# Reading mutations in a minibinder against Rpo4

The starting design is a 90-residue minibinder modelled with its first strand paired along the DNA-directed RNA polymerase subunit Rpo4 of *Thermosphaera aggregans*. All structures and changes in binding here come from computation, not experiment.

Target sequence: MSEIPLLEEKPLTNPEALNELKKVIDRLQAQGAPIPLLLTRTYDYLKRFSKIPYERVGEVKEFLRSKGLREESIIMIVNICPKTVDELRPLLELEDKTLETSVAEEISNFMSQYCVEKTGK

Starting binder: DEKEELKLLAREIRKKLKKKYGSREEFIRKITFEDGDHTYSFIFINNGDQVSFLPIFYKRDKDKNDYYFDEYSELFIELLKNLLKKLEER

Binder residues 28, 30, 32 and 34 make backbone hydrogen bonds along the target's Pro5–Leu12 stretch. Binder Lys20 and Arg29 form salt bridges with target Glu9, while binder Ile43, Ile45 and Asn47 rest on the target's helices.

Each candidate mutates the reference, the best design so far, and is compared with it. Residues belong to the binder unless assigned to the target.

## Candidate 1

What do L6I, I31P, S52E and F57A do together?

Computed binding goes down sharply, and no reliable complex emerges. Only Ile31, in the first strand, had a steady contact, with target Glu9. Proline lacks a backbone NH and may distort that strand, though F57A could also weaken the fold.

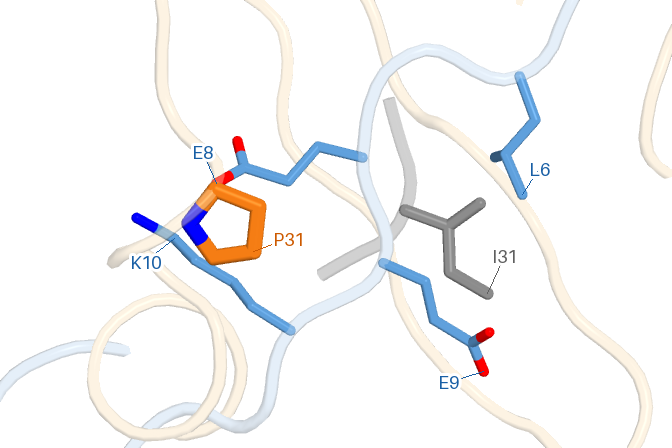
I31P overlaid on the earlier pose near target Leu6, Glu8, Glu9 and Lys10, with old side chains gray, new ones orange and target residues blue. In every panel, a dashed line is a polar contact in that particular model; the text counts only contacts that most of the models share.

## Candidate 2

How does the loop mutation G48I fare?

It outperforms in silico and becomes the reference. Neither residue holds a steady target contact here, but Asn65 and Asp66 gain polar links to target Arg27, and Asp66 meets target Gln31. Replacing flexible glycine may act indirectly, by settling the loop.

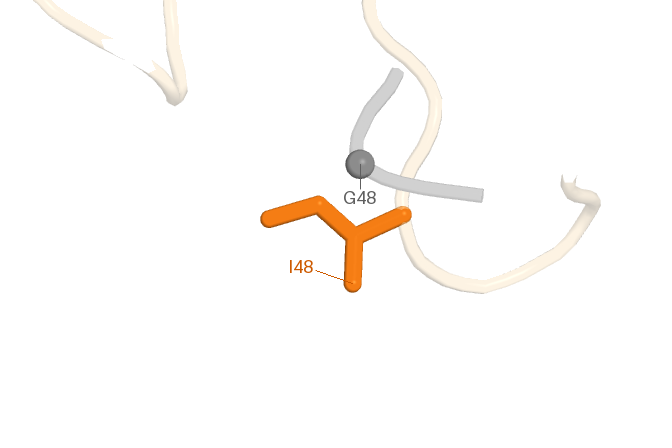
G48I, with no target residue close enough to draw.

## Candidate 3

What follows from D66K in the fourth strand?

The charge reversal is predicted to be neutral and is not kept. Lysine gives up the salt bridge to target Arg27 but still lies against target Gln31, suggesting that this bridge matters little.

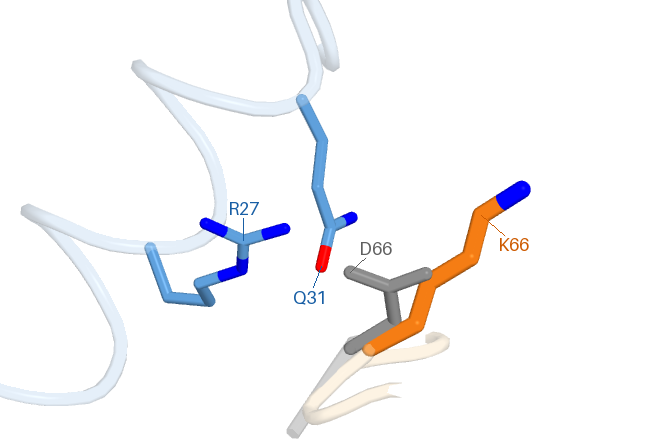
D66K beside target Arg27 and Gln31.

## Candidate 4

How do I31R, Q50T, D66N and F69Y compare with the reference?

They underperform in silico. Arg31 adds a salt bridge to target Glu9, Asn66 trades its bridge to target Arg27 for a hydrogen bond, and position 50 remains marginal. Tyr69 keeps target Pro36 and Leu39 but loses Val24 and Leu28. Its hydroxyl may suit that nonpolar patch poorly, although no mutation is isolated.

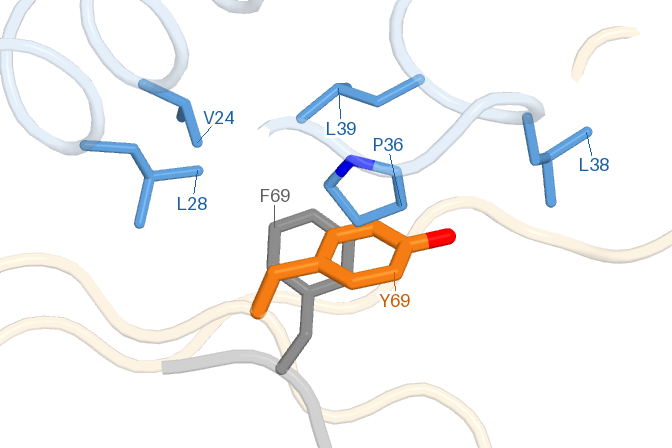
F69Y among target Val24, Leu28, Pro36, Leu38 and Leu39.

## Candidate 5

What is the effect of R24K, R29Y, T32E and S52E?

Computed binding goes up, and all four enter the reference. Loop residue Lys24 gains a salt bridge to target Glu93. Tyr29 gives up arginine's bridge to target Glu9 but stays on target Pro11, now joined by Tyr21 and Phe27. Glu32 preserves the strand pairing despite the like charge of target Glu8, and Glu52 makes no lasting contact. Aromatic packing around the proline may help, but the credit belongs to the set.

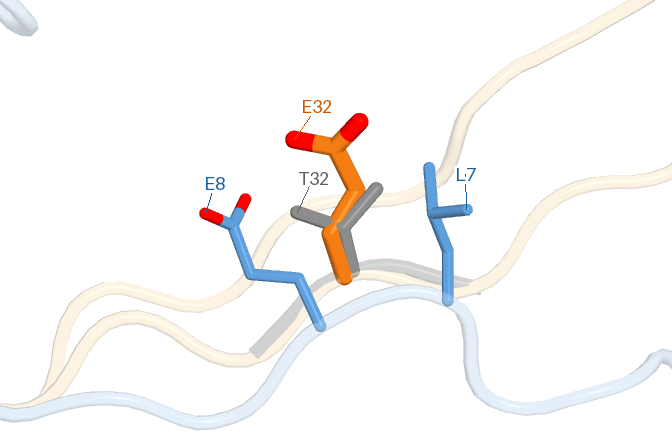
T32E beside target Leu7 and Glu8.

## Candidate 6

Where do Y29R, E32R, L83T and R90I lead?

The candidate is far inferior by the score, with no dependable pose. Tyr29 had covered target Pro11 and Glu32 had paired with the target's backbone, while Leu83 and Arg90 contributed little contact. Arg29 was compatible with the starting complex, so its return alone is an unlikely explanation.

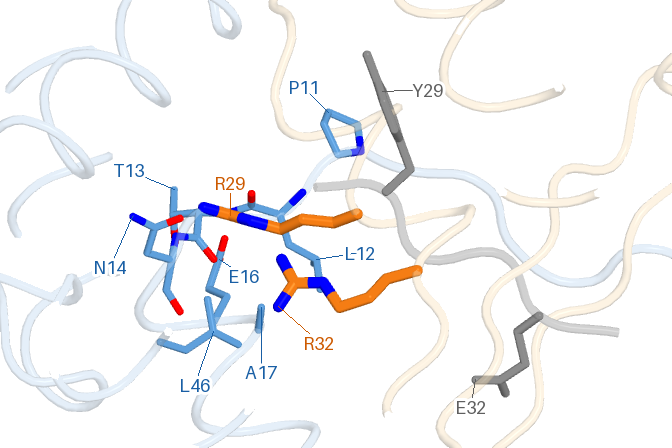
E32R and Y29R overlaid on the earlier pose, with target Pro11, Leu12, Asn14, Ala17 and Leu46 among the residues drawn.

## Candidate 7

Does I56V, in the third strand, make a difference?

It is predicted to be deleterious. Isoleucine nestles against target Leu38, Leu39 and Thr42, whereas valine holds none of them. Being one carbon shorter probably leaves it unable to reach this largely hydrophobic surface.

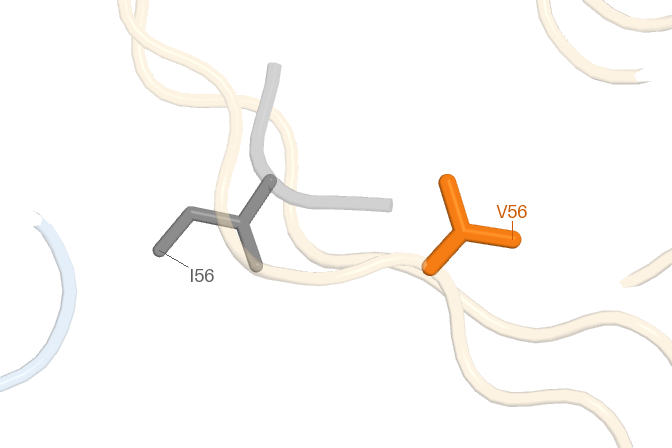
I56V with the old binder overlaid on the new pose and no target residue close enough to draw.

## Candidate 8

What happens with Y58F?

Computed binding is essentially unchanged, and Tyr58 stays. Both rings sit against target Val24 from the third strand, so the hydroxyl appears dispensable.

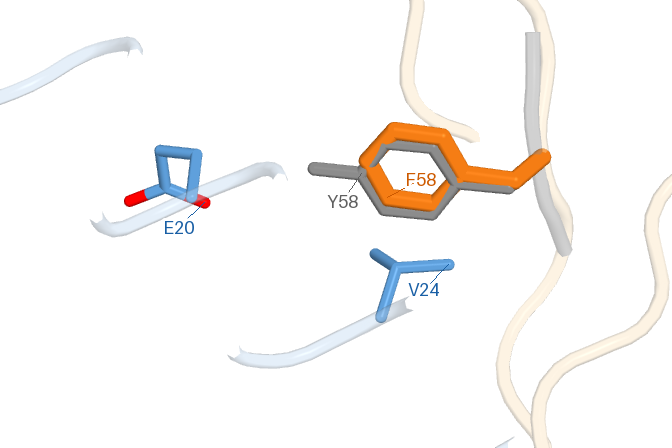
Y58F near target Glu20 and Val24.

## Candidate 9

How do I31F, E32L, N46Y and N47Y perform?

They underperform heavily in silico. Phe31 adds contact with target Leu6, and Leu32 removes the like-charge pairing with target Glu8. However, both loop tyrosines make little or no contact, weakening position 47's hold on target Tyr45. Lys30 also loses target Glu8, and Tyr67 loses target Leu28. The added bulk may shift the fit.

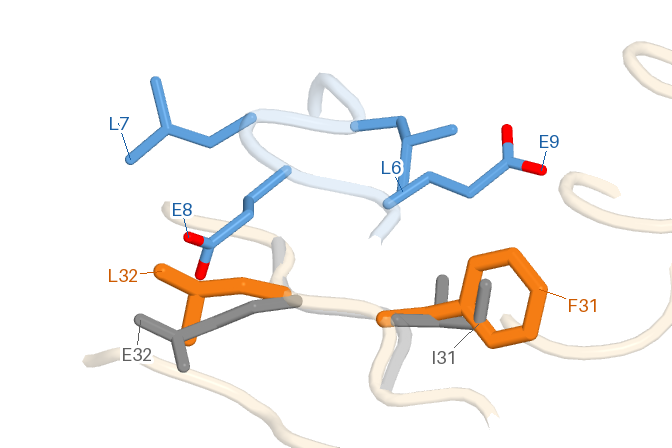
E32L and I31F along target Leu6, Leu7, Glu8 and Glu9.

## Candidate 10

What does the loop mutation F27Y do?

Computed binding goes down. Tyrosine keeps target Glu72, Ile75 and Met76 and hydrogen-bonds to that glutamate's backbone, but leaves target Pro11. The bridge from Lys30 to target Glu8 also disappears. The new bond apparently fails to repay these losses.

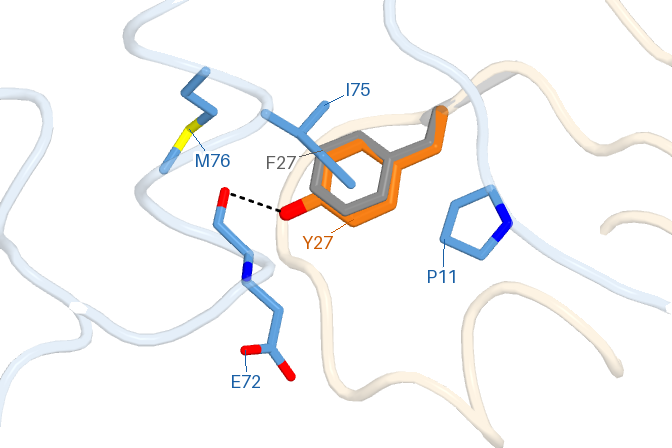
F27Y among target Pro11, Glu72, Ile75 and Met76.

## Candidate 11

How is Y68M judged?

It is level with the reference by the score and is not adopted. Neither side chain at this fourth-strand position engages the target steadily, which fits the lack of effect.

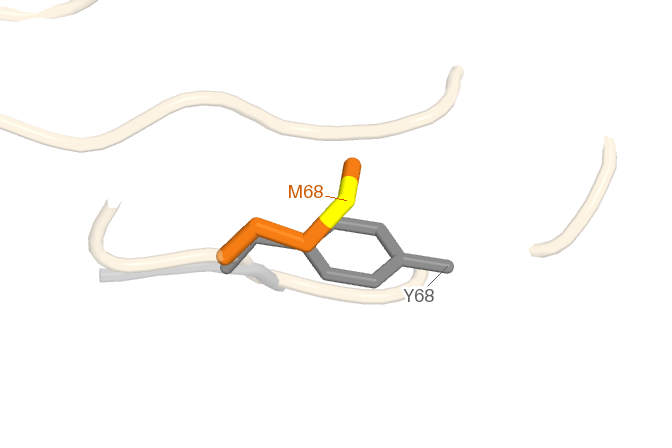
Y68M, with no target residue close enough to draw.

## Candidate 12

What comes of I45V, Y58M, Y67E and F69A?

The combination is predicted to be strongly deleterious. Val45 loses target Leu46 and Ala69 loses target Pro36, while Met58 retains target Val24. Glu67 gains a salt bridge to target Arg27 but gives up target Leu28 and Gln31. Thinning so much hydrophobic packing at once is the likely cost.

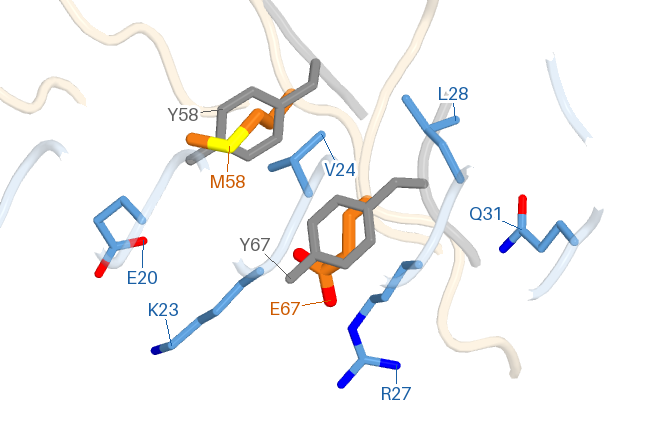
Y67E and Y58M near target Glu20, Lys23, Val24, Arg27, Leu28 and Gln31.

## Candidate 13

How does K30E, in the first strand, turn out?

It is inferior by the score. Lysine forms salt bridges with target Glu8 and Glu20. Glutamate keeps the backbone bond to target Lys10 but loses those bridges and brings a like charge near target Glu20. This acidic site appears to favor a positive partner.

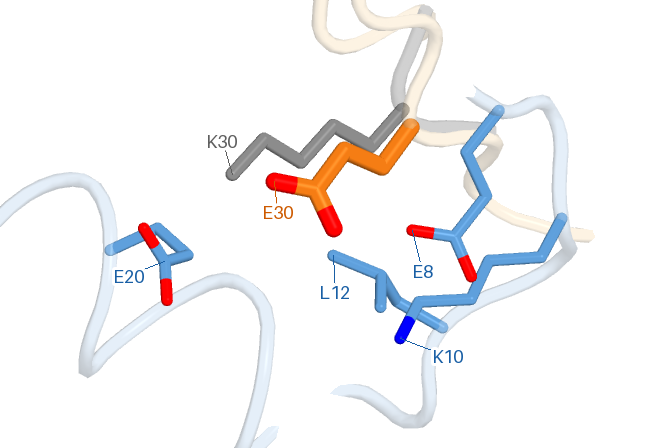
K30E among target Glu8, Lys10, Leu12 and Glu20.

## Candidate 14

What does Y58M do alone?

It underperforms in silico. Methionine still touches target Val24, so the contacts do not explain the drop. Since phenylalanine was tolerated, a rigid aromatic ring may be what counts.

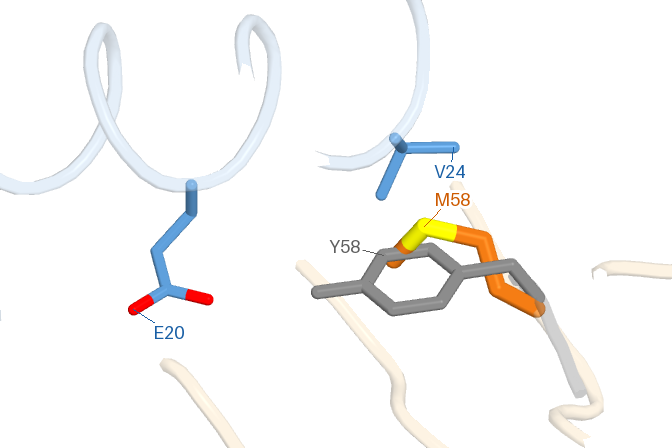
Y58M near target Glu20 and Val24.

## Candidate 15

What is the result of I43L in the second strand?

Computed binding goes down. Isoleucine only grazes target Leu21, while leucine presses against both Leu21 and Ala17. Elsewhere, Ile28, Lys30 and Ile56 lose target Asn14, Glu8 and Leu38, respectively. Leucine's different branching may improve local contact at the expense of the wider fit.

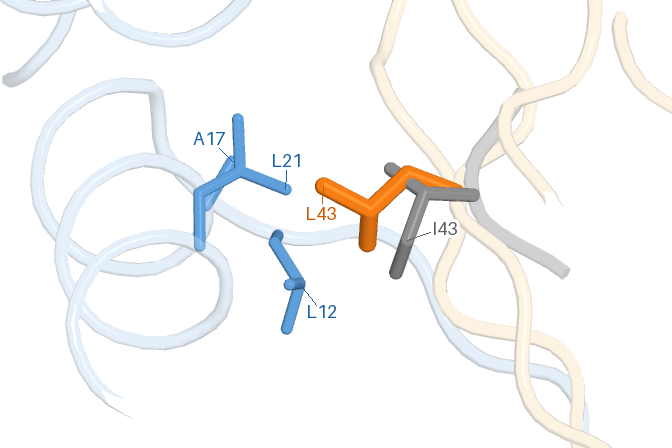
I43L near target Leu12, Ala17 and Leu21.

## Candidate 16

How do I28M, I43V, N47I and I56F fare?

Together they are predicted to be deleterious. Met28 keeps its backbone bond but moves from target Asn14 and Ala17 to Leu46. Val43 and Ile47 make only glancing contacts, while Phe56 retains isoleucine's partners. Altered packing at position 28 may contribute, but the effects cannot be separated.

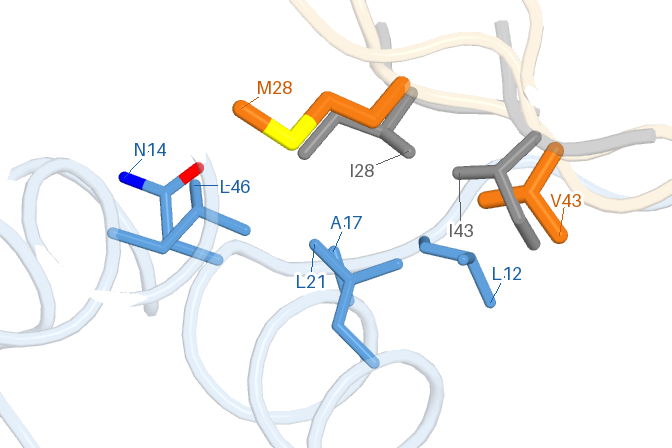
I28M and I43V near target Leu12, Asn14, Ala17, Leu21 and Leu46.

## Candidate 17

What follows from K20R, K24L, F33Y and K64L?

Computed binding falls steeply. Arg20 keeps the bridge to target Glu9, and Leu64 gains a backbone hydrogen bond to target Arg27. Leu24 swaps the bridge to target Glu93 for contact with target Met76, which Phe27 loses along with target Pro11. Tyr33 slips off target Pro5. Disturbance at both ends of the paired strand may explain the loss.

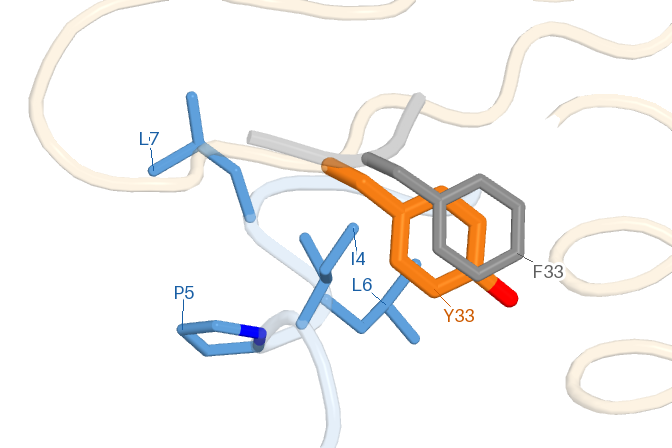
F33Y beside target Ile4, Pro5, Leu6 and Leu7.

## Candidate 18

Does I48V change anything?

It is predicted to be neutral and is not kept. In the current reference, Ile48 rests on target Thr42 and Tyr45, whereas valine just brushes target Leu38 and Thr42. This fits the idea that replacing glycine matters more than the exact packing.

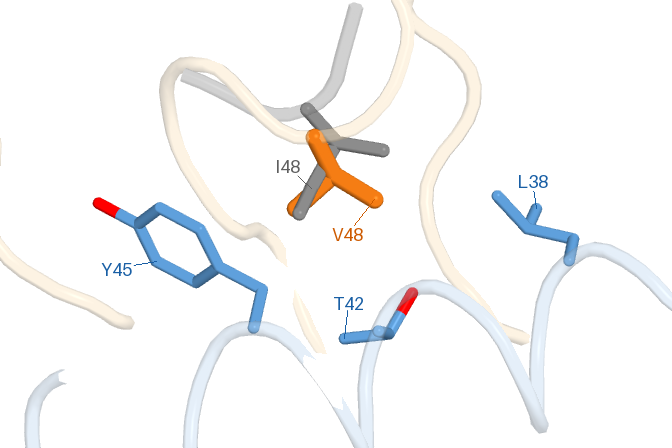
I48V near target Leu38, Thr42 and Tyr45.

## Candidate 19

What do E32G, E34H, F69H and R90E do together?

They are far inferior by the score and yield no trustworthy pose. Glu32 and Glu34 had paired with the target's backbone, Phe69 had touched target Pro36, and Arg90 had no steady partner. Glycine may loosen the pairing strand, though its share is unknown.

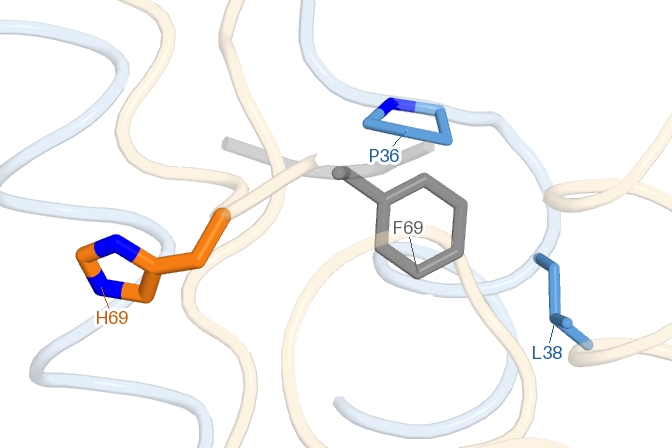
F69H overlaid on the earlier pose near target Pro36 and Leu38.

## What this target wants

The best design is candidate 5, carrying G48I, R24K, R29Y, T32E and S52E. It far outperforms the start in silico, with a confidently modelled interface.

Final binder: DEKEELKLLAREIRKKLKKKYGSKEEFIYKIEFEDGDHTYSFIFINNIDQVEFLPIFYKRDKDKNDYYFDEYSELFIELLKNLLKKLEER

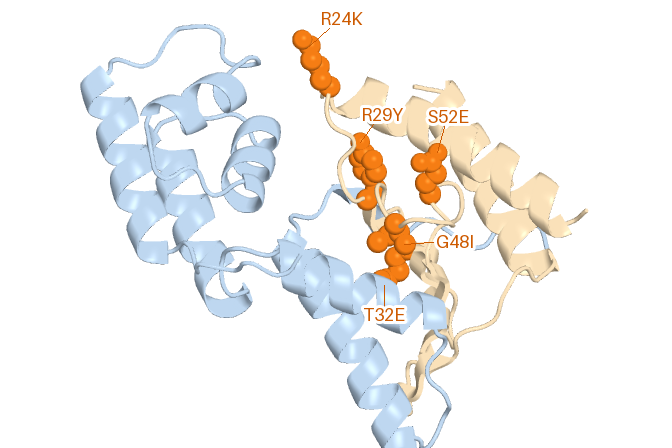
The final complex, with the target pale blue, the binder pale orange and side chains that differ from the start as orange spheres.

The predictions favor an intact pairing strand across binder positions 28–34, with a positive Lys30 facing target Glu8 and Glu20. They favor Phe27 between target Pro11 and the helix bearing Ile75 and Met76, Ile56 reaching target Leu38, Leu39 and Thr42, and an aromatic ring at 58 against target Val24. Position 43 prefers isoleucine to leucine, and position 48 accepts isoleucine or valine. Lys24, Tyr29, Phe33, Tyr67 and Phe69 also carry contacts, but their support comes only from grouped mutations. Positions 66 and 68 tolerate the substitutions tried singly.

The predictions argue against a negative charge at 30, a shorter side chain at 56, a hydroxyl at 27 and, less directly, proline or glycine within the pairing strand. An added polar bond is a poor guide on its own, especially when it costs hydrophobic packing.